The starting design is a nanobody of 118 residues that sits across one helix and a neighboring loop of its target. The target is a polymerase beta nucleotidyltransferase domain-containing protein from Coriobacteriaceae. Everything below, structures and outcomes alike, is computed; nothing here was measured in an assay. Residues are numbered sequentially along each chain.

Target sequence: MAQSVLSVRMDSDTKAAFAAFCEEVGMSVSTAINLFARQTLRERRIPFEISTEPAHTRTASQPAQRVLSRDEIATAVAQAAMRKPGILRVMLFGSYARGEARPDSDIDLRVSYDEGTLTLFGLSEFLQDVQAATGKSVDIVSRHDLGNDEFAREIERDGVTIYERP

Starting nanobody sequence: QVKLEESGGGLVQAGGSLRLSCAASGSNFLLYDMGWFRQAPGKEREFVADISPTSDRIYYADSVKGRFTIYRDNYKNTVYLQMNSLKPEDTAVYYCNALRKLIKRDYWGQGTQVTVSS

Folding the sequences together gives this model.
Amino acid sequence: MAQSVLSVRMDSDTKAAFAAFCEEVGMSVSTAINLFARQTLRERRIPFEISTEPAHTRTASQPAQRVLSRDEIATAVAQAAMRKPGILRVMLFGSYARGEARPDSDIDLRVSYDEGTLTLFGLSEFLQDVQAATGKSVDIVSRHDLGNDEFAREIERDGVTIYERP
Amino acid sequence: QVKLEESGGGLVQAGGSLRLSCAASGSNFLLYDMGWFRQAPGKEREFVADISPTSDRIYYADSVKGRFTIYRDNYKNTVYLQMNSLKPEDTAVYYCNALRKLIKRDYWGQGTQVTVSS
Repeated sequence: MAQSVLSVRMDSDTKAAFAAFCEEVGMSVSTAINLFARQTLRERRIPFEISTEPAHTRTASQPAQRVLSRDEIATAVAQAAMRKPGILRVMLFGSYARGEARPDSDIDLRVSYDEGTLTLFGLSEFLQDVQAATGKSVDIVSRHDLGNDEFAREIERDGVTIYERP
Repeated sequence: QVKLEESGGGLVQAGGSLRLSCAASGSNFLLYDMGWFRQAPGKEREFVADISPTSDRIYYADSVKGRFTIYRDNYKNTVYLQMNSLKPEDTAVYYCNALRKLIKRDYWGQGTQVTVSS
């Protein structure tokens, strides 16, 4: 099978950062570019959304552009939990609990709930309500997910209760 | 693992300027989103600014927007925080942070004290 060389002029920092990313995920630069080219040809379009708007030009009214306070998160959680009586306790952990969050950090929550009252669909609605109120991606760990010792250790070490049903 | 060394802190009068520097070593600097955090006495640590590996994504806390500028020199493996129009409420220990987003792991410097007098 014949092969040929593709030469691409690229900003040097972009080239180095892309090469570093490829190495981190275990992929060669050549493989990454071939994957993009093959997927583009298969779909007859650029296979991702293209934006030229820099993130830092977005309006200050978007919560996704800033770090939320613990109180803002607690308020959003309390509001969502009022609509879902089966939510018993919510703990914050991860970067927000450690004071290490950046504007694009996820909110990590451990949710304790009553399975007799709240279904997994209801838990999903709670998640969506918190995401809508905060403008942040939210990751939930429940009792069903505590088979991972890493999460359990992080919650024990850093966890802060931000909601508890009276 | 990346090692971070901050410098440039000190005492300055209100309205003055300082430039913080954070030199990174021991890892490929281009893997990291670089950032600055600060902690005033009796307060929680708070986000100040961050910058992506290629400087195409920069965020600032609302409290410092328009006064502080983050930038990086990838040749020198150094991130900077130019702080202008300093106020007494900017008094804090400033920490450099390096984040490997893919694995959600970050690393911290020891901090540098900034004190803004009236």

In the starting model, CDR1 lays Leu30 and Leu31 against small alanines on the target helix, Ala16, Ala17 and Ala20. CDR2 brings Asp50 to the target's Arg102 in a salt bridge, and Arg57 to Asp104 in another. CDR3 adds more charge pairs, including Arg100 with Glu24 further along the helix, while its Leu102 packs on Phe21, Glu24 and Val25.

### Trial 1: positions 35, 59 and 99

This mutant combines histidine in place of Gly35 (CDR1), tryptophan in place of Tyr59 (CDR2) and isoleucine in place of Leu99 (CDR3). With these mutations, the binder likely ranks far below the starting design, which stays the current lead. Before the change, Tyr59 packs on the target's Pro103 and Leu99 on its Arg102, with Gly35 just grazing Arg102. The model can't place the mutant reliably, so its new contacts are unknown. Added bulk at 35 and 59 may crowd the interface, but the trial can't say which mutation matters.

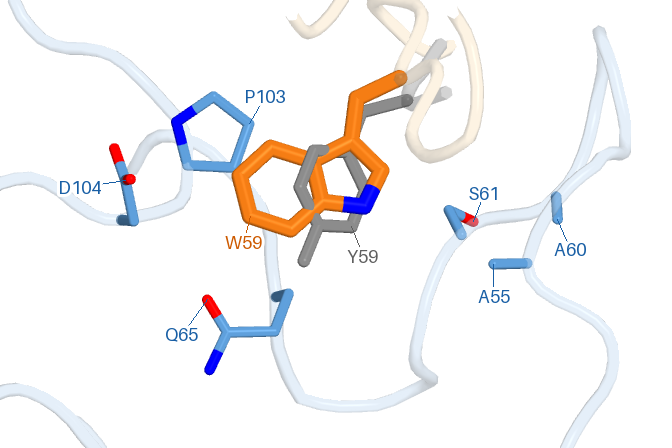
Tryptophan in place of Tyr59 (old side chain gray, new one orange), with target residues including Pro103 and Asp104 in blue. Dashes in these pictures mark polar contacts in a single prediction; the description keeps to bonds found in a majority of the models.

### Trial 2: position 100

Here aspartate takes the place of Arg100 in CDR3. Annotation for the binder: this mutation is predicted to make it bind the target far worse, and the current lead stands. Arg100 forms a salt bridge with the target's Glu24. No trustworthy pose emerges for the mutant, but aspartate would bring a negative charge to a negative partner, which probably explains much of the loss.

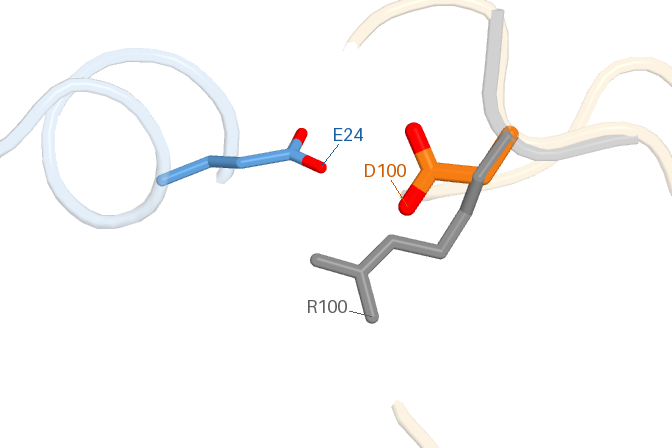
Aspartate in place of Arg100, laid onto the earlier design's pose, with the target's Glu24.

### Trial 3: position 57

This mutant has histidine in place of Arg57 in CDR2. Given that mutation, the model would expect diminished binding, so the current lead is kept. Arg57 packs on the target's Ala55 and forms a salt bridge with Asp104. How histidine sits is left unresolved. It is shorter and usually carries little positive charge, so it is likely a weaker partner for Asp104.

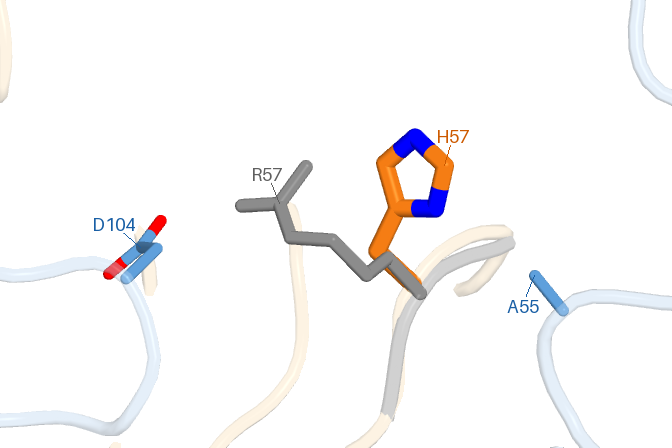
Histidine in place of Arg57, with the target's Ala55 and Asp104.

### Trial 4: position 31

Methionine replaces Leu31 in CDR1. Entry note: this variant is predicted to bind the target about as tightly as the current lead, which is retained. Leu31 packs on the target's Ala20, and Met31 does the same. Both side chains are greasy and similar in size, which fits the even result.

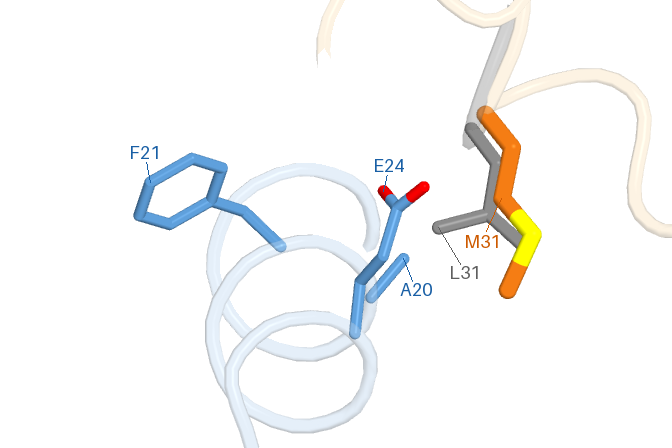
Methionine in place of Leu31, with the target's Ala20, Phe21 and Glu24.

### Trial 5: position 35

Aspartate now stands in place of Gly35, alone. Our model estimated that this mutation strongly diminished binding, and the current lead doesn't change. Gly35 has only a marginal contact with the target's Arg102. Opposite charges might suggest a gain here, yet none is predicted, and the mutant's pose is too uncertain to show why. One plausible reading is that this spot has little room for any side chain.

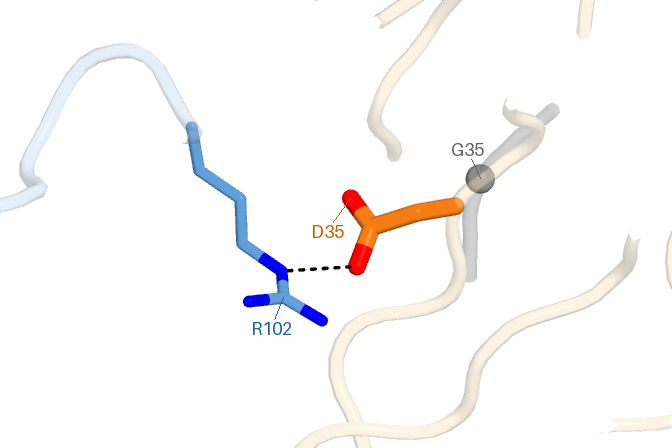
Aspartate in place of Gly35, with the target's Arg102.

### Trial 6: positions 35, 97 and 101

Three mutations arrive together: alanine in place of Gly35, methionine in place of Asn97 and arginine in place of Lys101, the last two in CDR3. For this trio, the model expects binding to fall a long way, and the current lead holds its place. Asn97 hydrogen-bonds to the target's Arg102, and Lys101 forms a salt bridge with Asp104. The new contacts can't be read with confidence. Methionine can't replace asparagine's polar side-chain bond, a likely cost, though the three effects can't be separated.

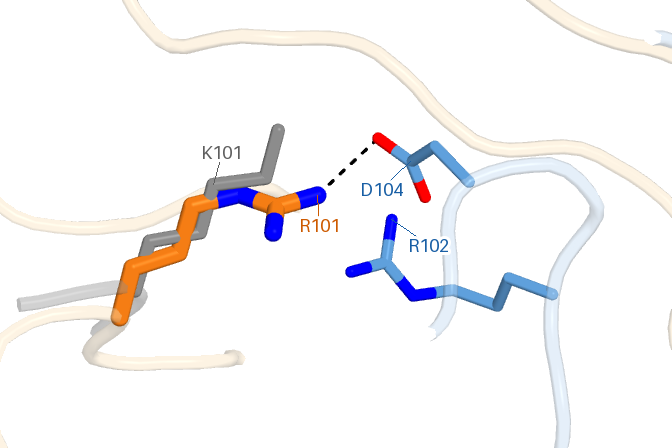
Arginine in place of Lys101, with the target's Arg102 and Asp104.

### Trial 7: position 30

Aspartate goes in for Leu30 in CDR1. With this mutation, the binder likely ranks below the current lead, which carries on unchanged. Leu30 packs on the target's Ala16 and Ala17. The mutant's own placement is unclear, but a charged side chain is a poor match for two small, nonpolar alanines, and that probably hurts.

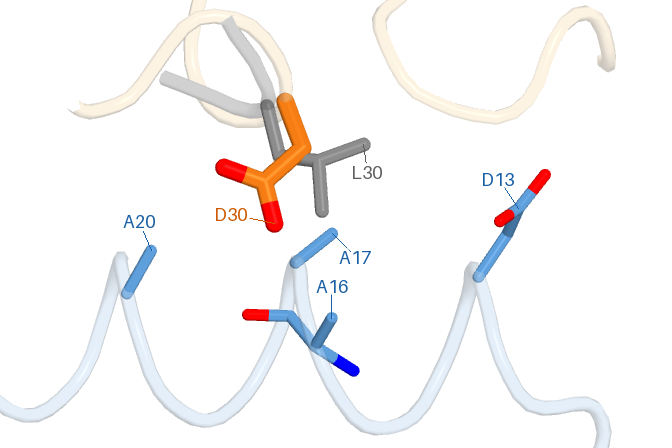
Aspartate in place of Leu30, laid onto the earlier design's pose, with target residues including Ala16 and Ala17.

### Trial 8: position 54

This mutant carries histidine in place of Thr54 in CDR2. Annotation for the binder: the mutation is predicted to make it bind the target worse, leaving the current lead as it was. Thr54 only brushes the target's Asp13, Thr14 and Ala17. With no dependable pose for histidine, the contacts don't explain the drop.

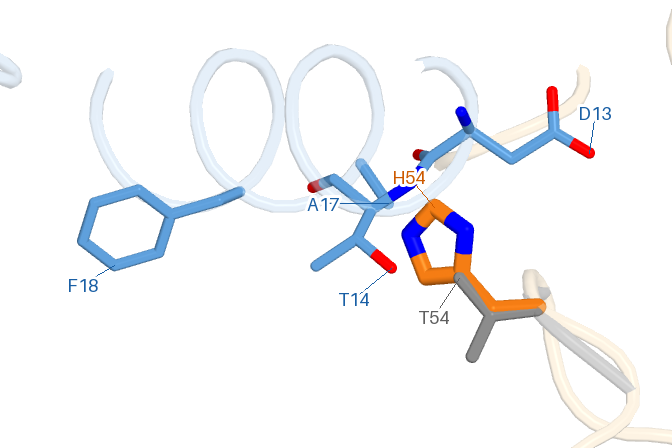
Histidine in place of Thr54, laid onto the earlier design's pose, with target residues including Asp13, Thr14 and Ala17.

### Trial 9: position 59

Lysine takes the place of Tyr59. Given this single mutation, the model would expect binding that is much diminished, and the current lead stays put. Tyr59 packs its ring on the target's Pro103. The lysine mutant has no settled pose, but it gives up the aromatic ring, a natural partner for proline, and this is a likely source of the loss.

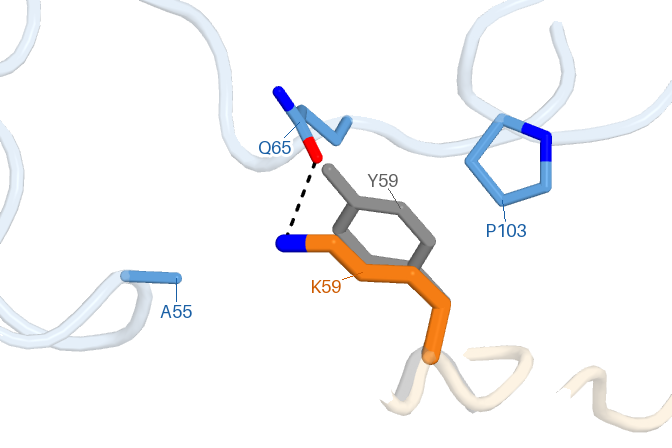
Lysine in place of Tyr59, with the target's Ala55, Gln65 and Pro103.

### Trial 10: positions 31, 54 and 101

This mutant joins lysine in place of Leu31, isoleucine in place of Thr54 and arginine in place of Lys101. Entry note: the triple variant is predicted to bind the target less tightly than the current lead, which remains the reference. The model is unsure how it docks. Lysine at 31 would set a charge where leucine packs on Ala20, a plausible problem, but the other two mutations can't be cleared or blamed.

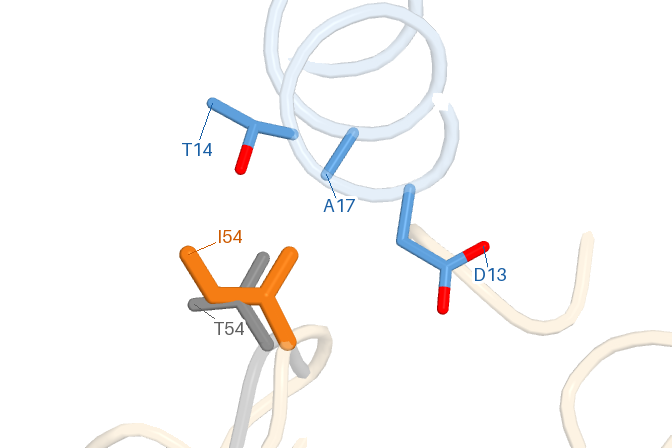
Isoleucine in place of Thr54, with the target's Asp13, Thr14 and Ala17.

### Trial 11: position 30

Glycine replaces Leu30. Our model estimated that this mutation diminished binding, so the current lead is still the starting design. Glycine has no side chain to cover Ala16 and Ala17 as leucine does. That missing contact is the likely reason, although the mutant's pose is not well defined.

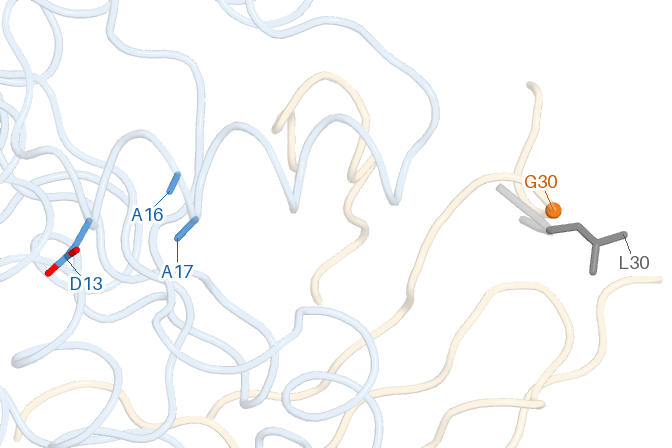
Glycine in place of Leu30, with the target's Asp13, Ala16 and Ala17.

### Trial 12: positions 54, 100 and 102

Isoleucine replaces Thr54, glutamate replaces Arg100 and arginine replaces Leu102. For this combination, the model expects binding to hold at about the same level, and the current lead is not replaced. This time the contacts are readable. Ile54 packs on the target's Asp13 and Thr14. Glu100 loses the salt bridge and sits near the like-charged Glu24, while the binder's new Arg102 forms its own salt bridge with Glu24. The charge lost at one position and regained at the other may roughly cancel.

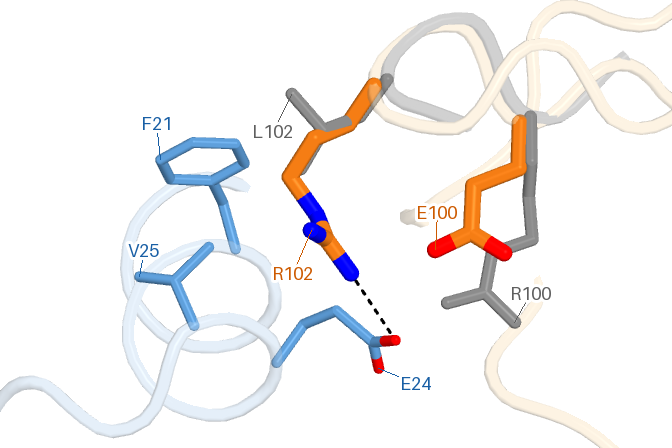
Arginine in place of Leu102 and glutamate in place of Arg100, with the target's Phe21, Glu24 and Val25.

### Trial 13: positions 30, 54 and 102

Isoleucine replaces both Leu30 and Thr54, and arginine replaces Leu102, with Arg100 left in place. With these mutations, the binder likely ranks above the current lead, and this mutant takes over that role. Ile30 keeps the packing on Ala16 and Ala17, and Ile54 packs on Asp13 and Thr14. The binder's Arg102 holds the old contacts with Phe21, Glu24 and Val25 and adds a salt bridge with Glu24; Leu31 also reaches Phe21. The extra charge pair may help, but the gain belongs to the set.

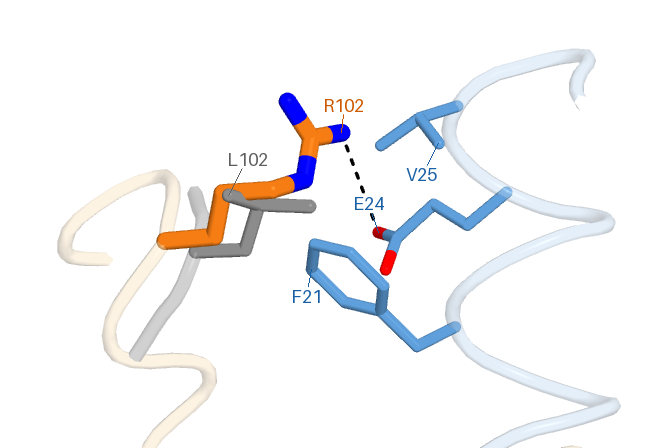
Arginine in place of Leu102, with the target's Phe21, Glu24 and Val25.

### Trial 14: positions 30, 50 and 99

Starting from the new lead, this mutant has lysine in place of Ile30, glycine in place of Asp50 and isoleucine in place of Leu99. Annotation for the binder: together, these are predicted to make it bind the target worse, so they are dropped. Lys30 packs only on Ala16, and Gly50 loses the salt bridge with the target's Arg102, while Ile99 still packs on that arginine. The lost salt bridge is a likely contributor, though not an isolated one.

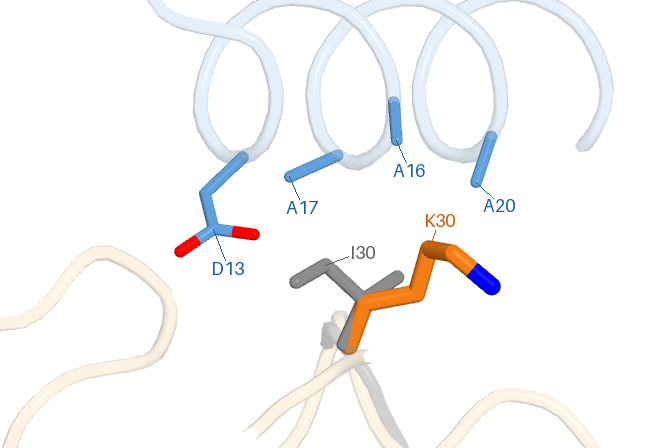
Lysine in place of Ile30, with the target's Asp13, Ala16, Ala17 and Ala20.

### Trial 15: position 106

Serine takes the place of the binder's Asp106, late in CDR3. Given this one mutation, the model would expect binding that is greatly improved, and the mutant becomes the current lead. Asp106 sits close to the target's Glu100, negative near negative. Ser106 instead hydrogen-bonds to Glu100. Nearby, the binder's Arg45 trades its salt bridge with Glu100 for hydrogen bonds to the backbone of Arg98 and Gly99. Relief of the charge clash is the likeliest reason.

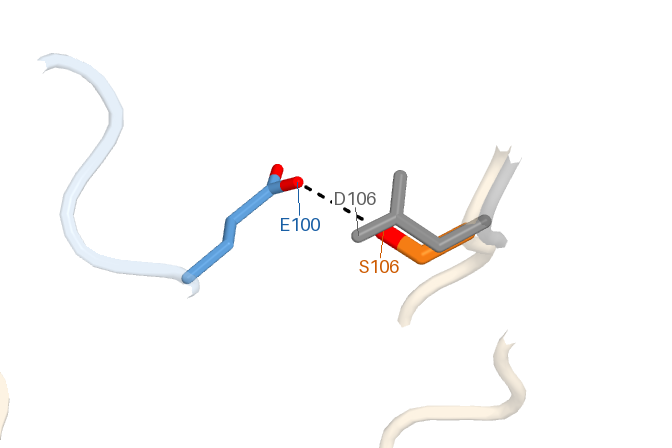
Serine in place of the binder's Asp106, with the target's Glu100.

### Trial 16: position 102

Histidine replaces the binder's Arg102. Entry note: this variant is predicted to bind the target about as tightly as the current lead, which is kept. His102 swaps the salt bridge with Glu24 for a hydrogen bond and packs on Phe21. Both side chains can offer Glu24 a polar partner, which may be why little changes.

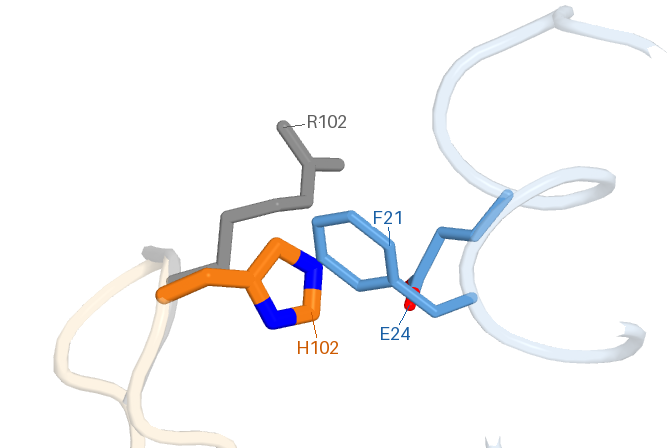
Histidine in place of the binder's Arg102, with the target's Phe21 and Glu24.

### What this target wants from a binder

The best design overall is the serine mutant from trial 15, predicted to rank far above the start. It carries Ile30, Ile54, Arg102 and Ser106.

Final nanobody sequence: QVKLEESGGGLVQAGGSLRLSCAASGSNFILYDMGWFRQAPGKEREFVADISPISDRIYYADSVKGRFTIYRDNYKNTVYLQMNSLKPEDTAVYYCNALRKRIKRSYWGQGTQVTVSS

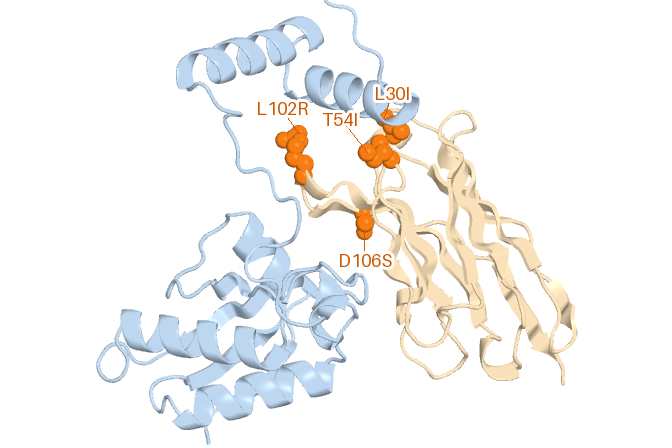
The whole final complex, target pale blue and binder pale orange, with the side chains that differ from the start as orange spheres.

The predictions favor a greasy side chain at 30, leucine or isoleucine, over the helix alanines; aspartate and glycine there both lower predicted binding. Position 31 accepts leucine or methionine. Glycine is the safe choice at 35, where aspartate alone is costly and no replacement tried does well.

Around the target's acidic residues, positive charge is favored: Arg57 toward Asp104, and Arg100 toward Glu24. Glutamate at 100 holds level only in a set that also brings in Arg102. At 102, arginine and histidine look interchangeable in the final setting. Tyr59 suits Pro103 and is best kept aromatic, though tryptophan fell within a losing set. Asp50 pairs with the target's Arg102 and seems worth keeping, but its loss was never tested alone.

The clearest single lesson is at 106: near Glu100, avoid a negative charge and prefer a small polar serine. Isoleucine at 54 is less certain, since it appears in sets that rise, hold and fall, while histidine there is disfavored. Changes at 97, 99 and 101 came only in groups, so the predictions give no separate verdict on them.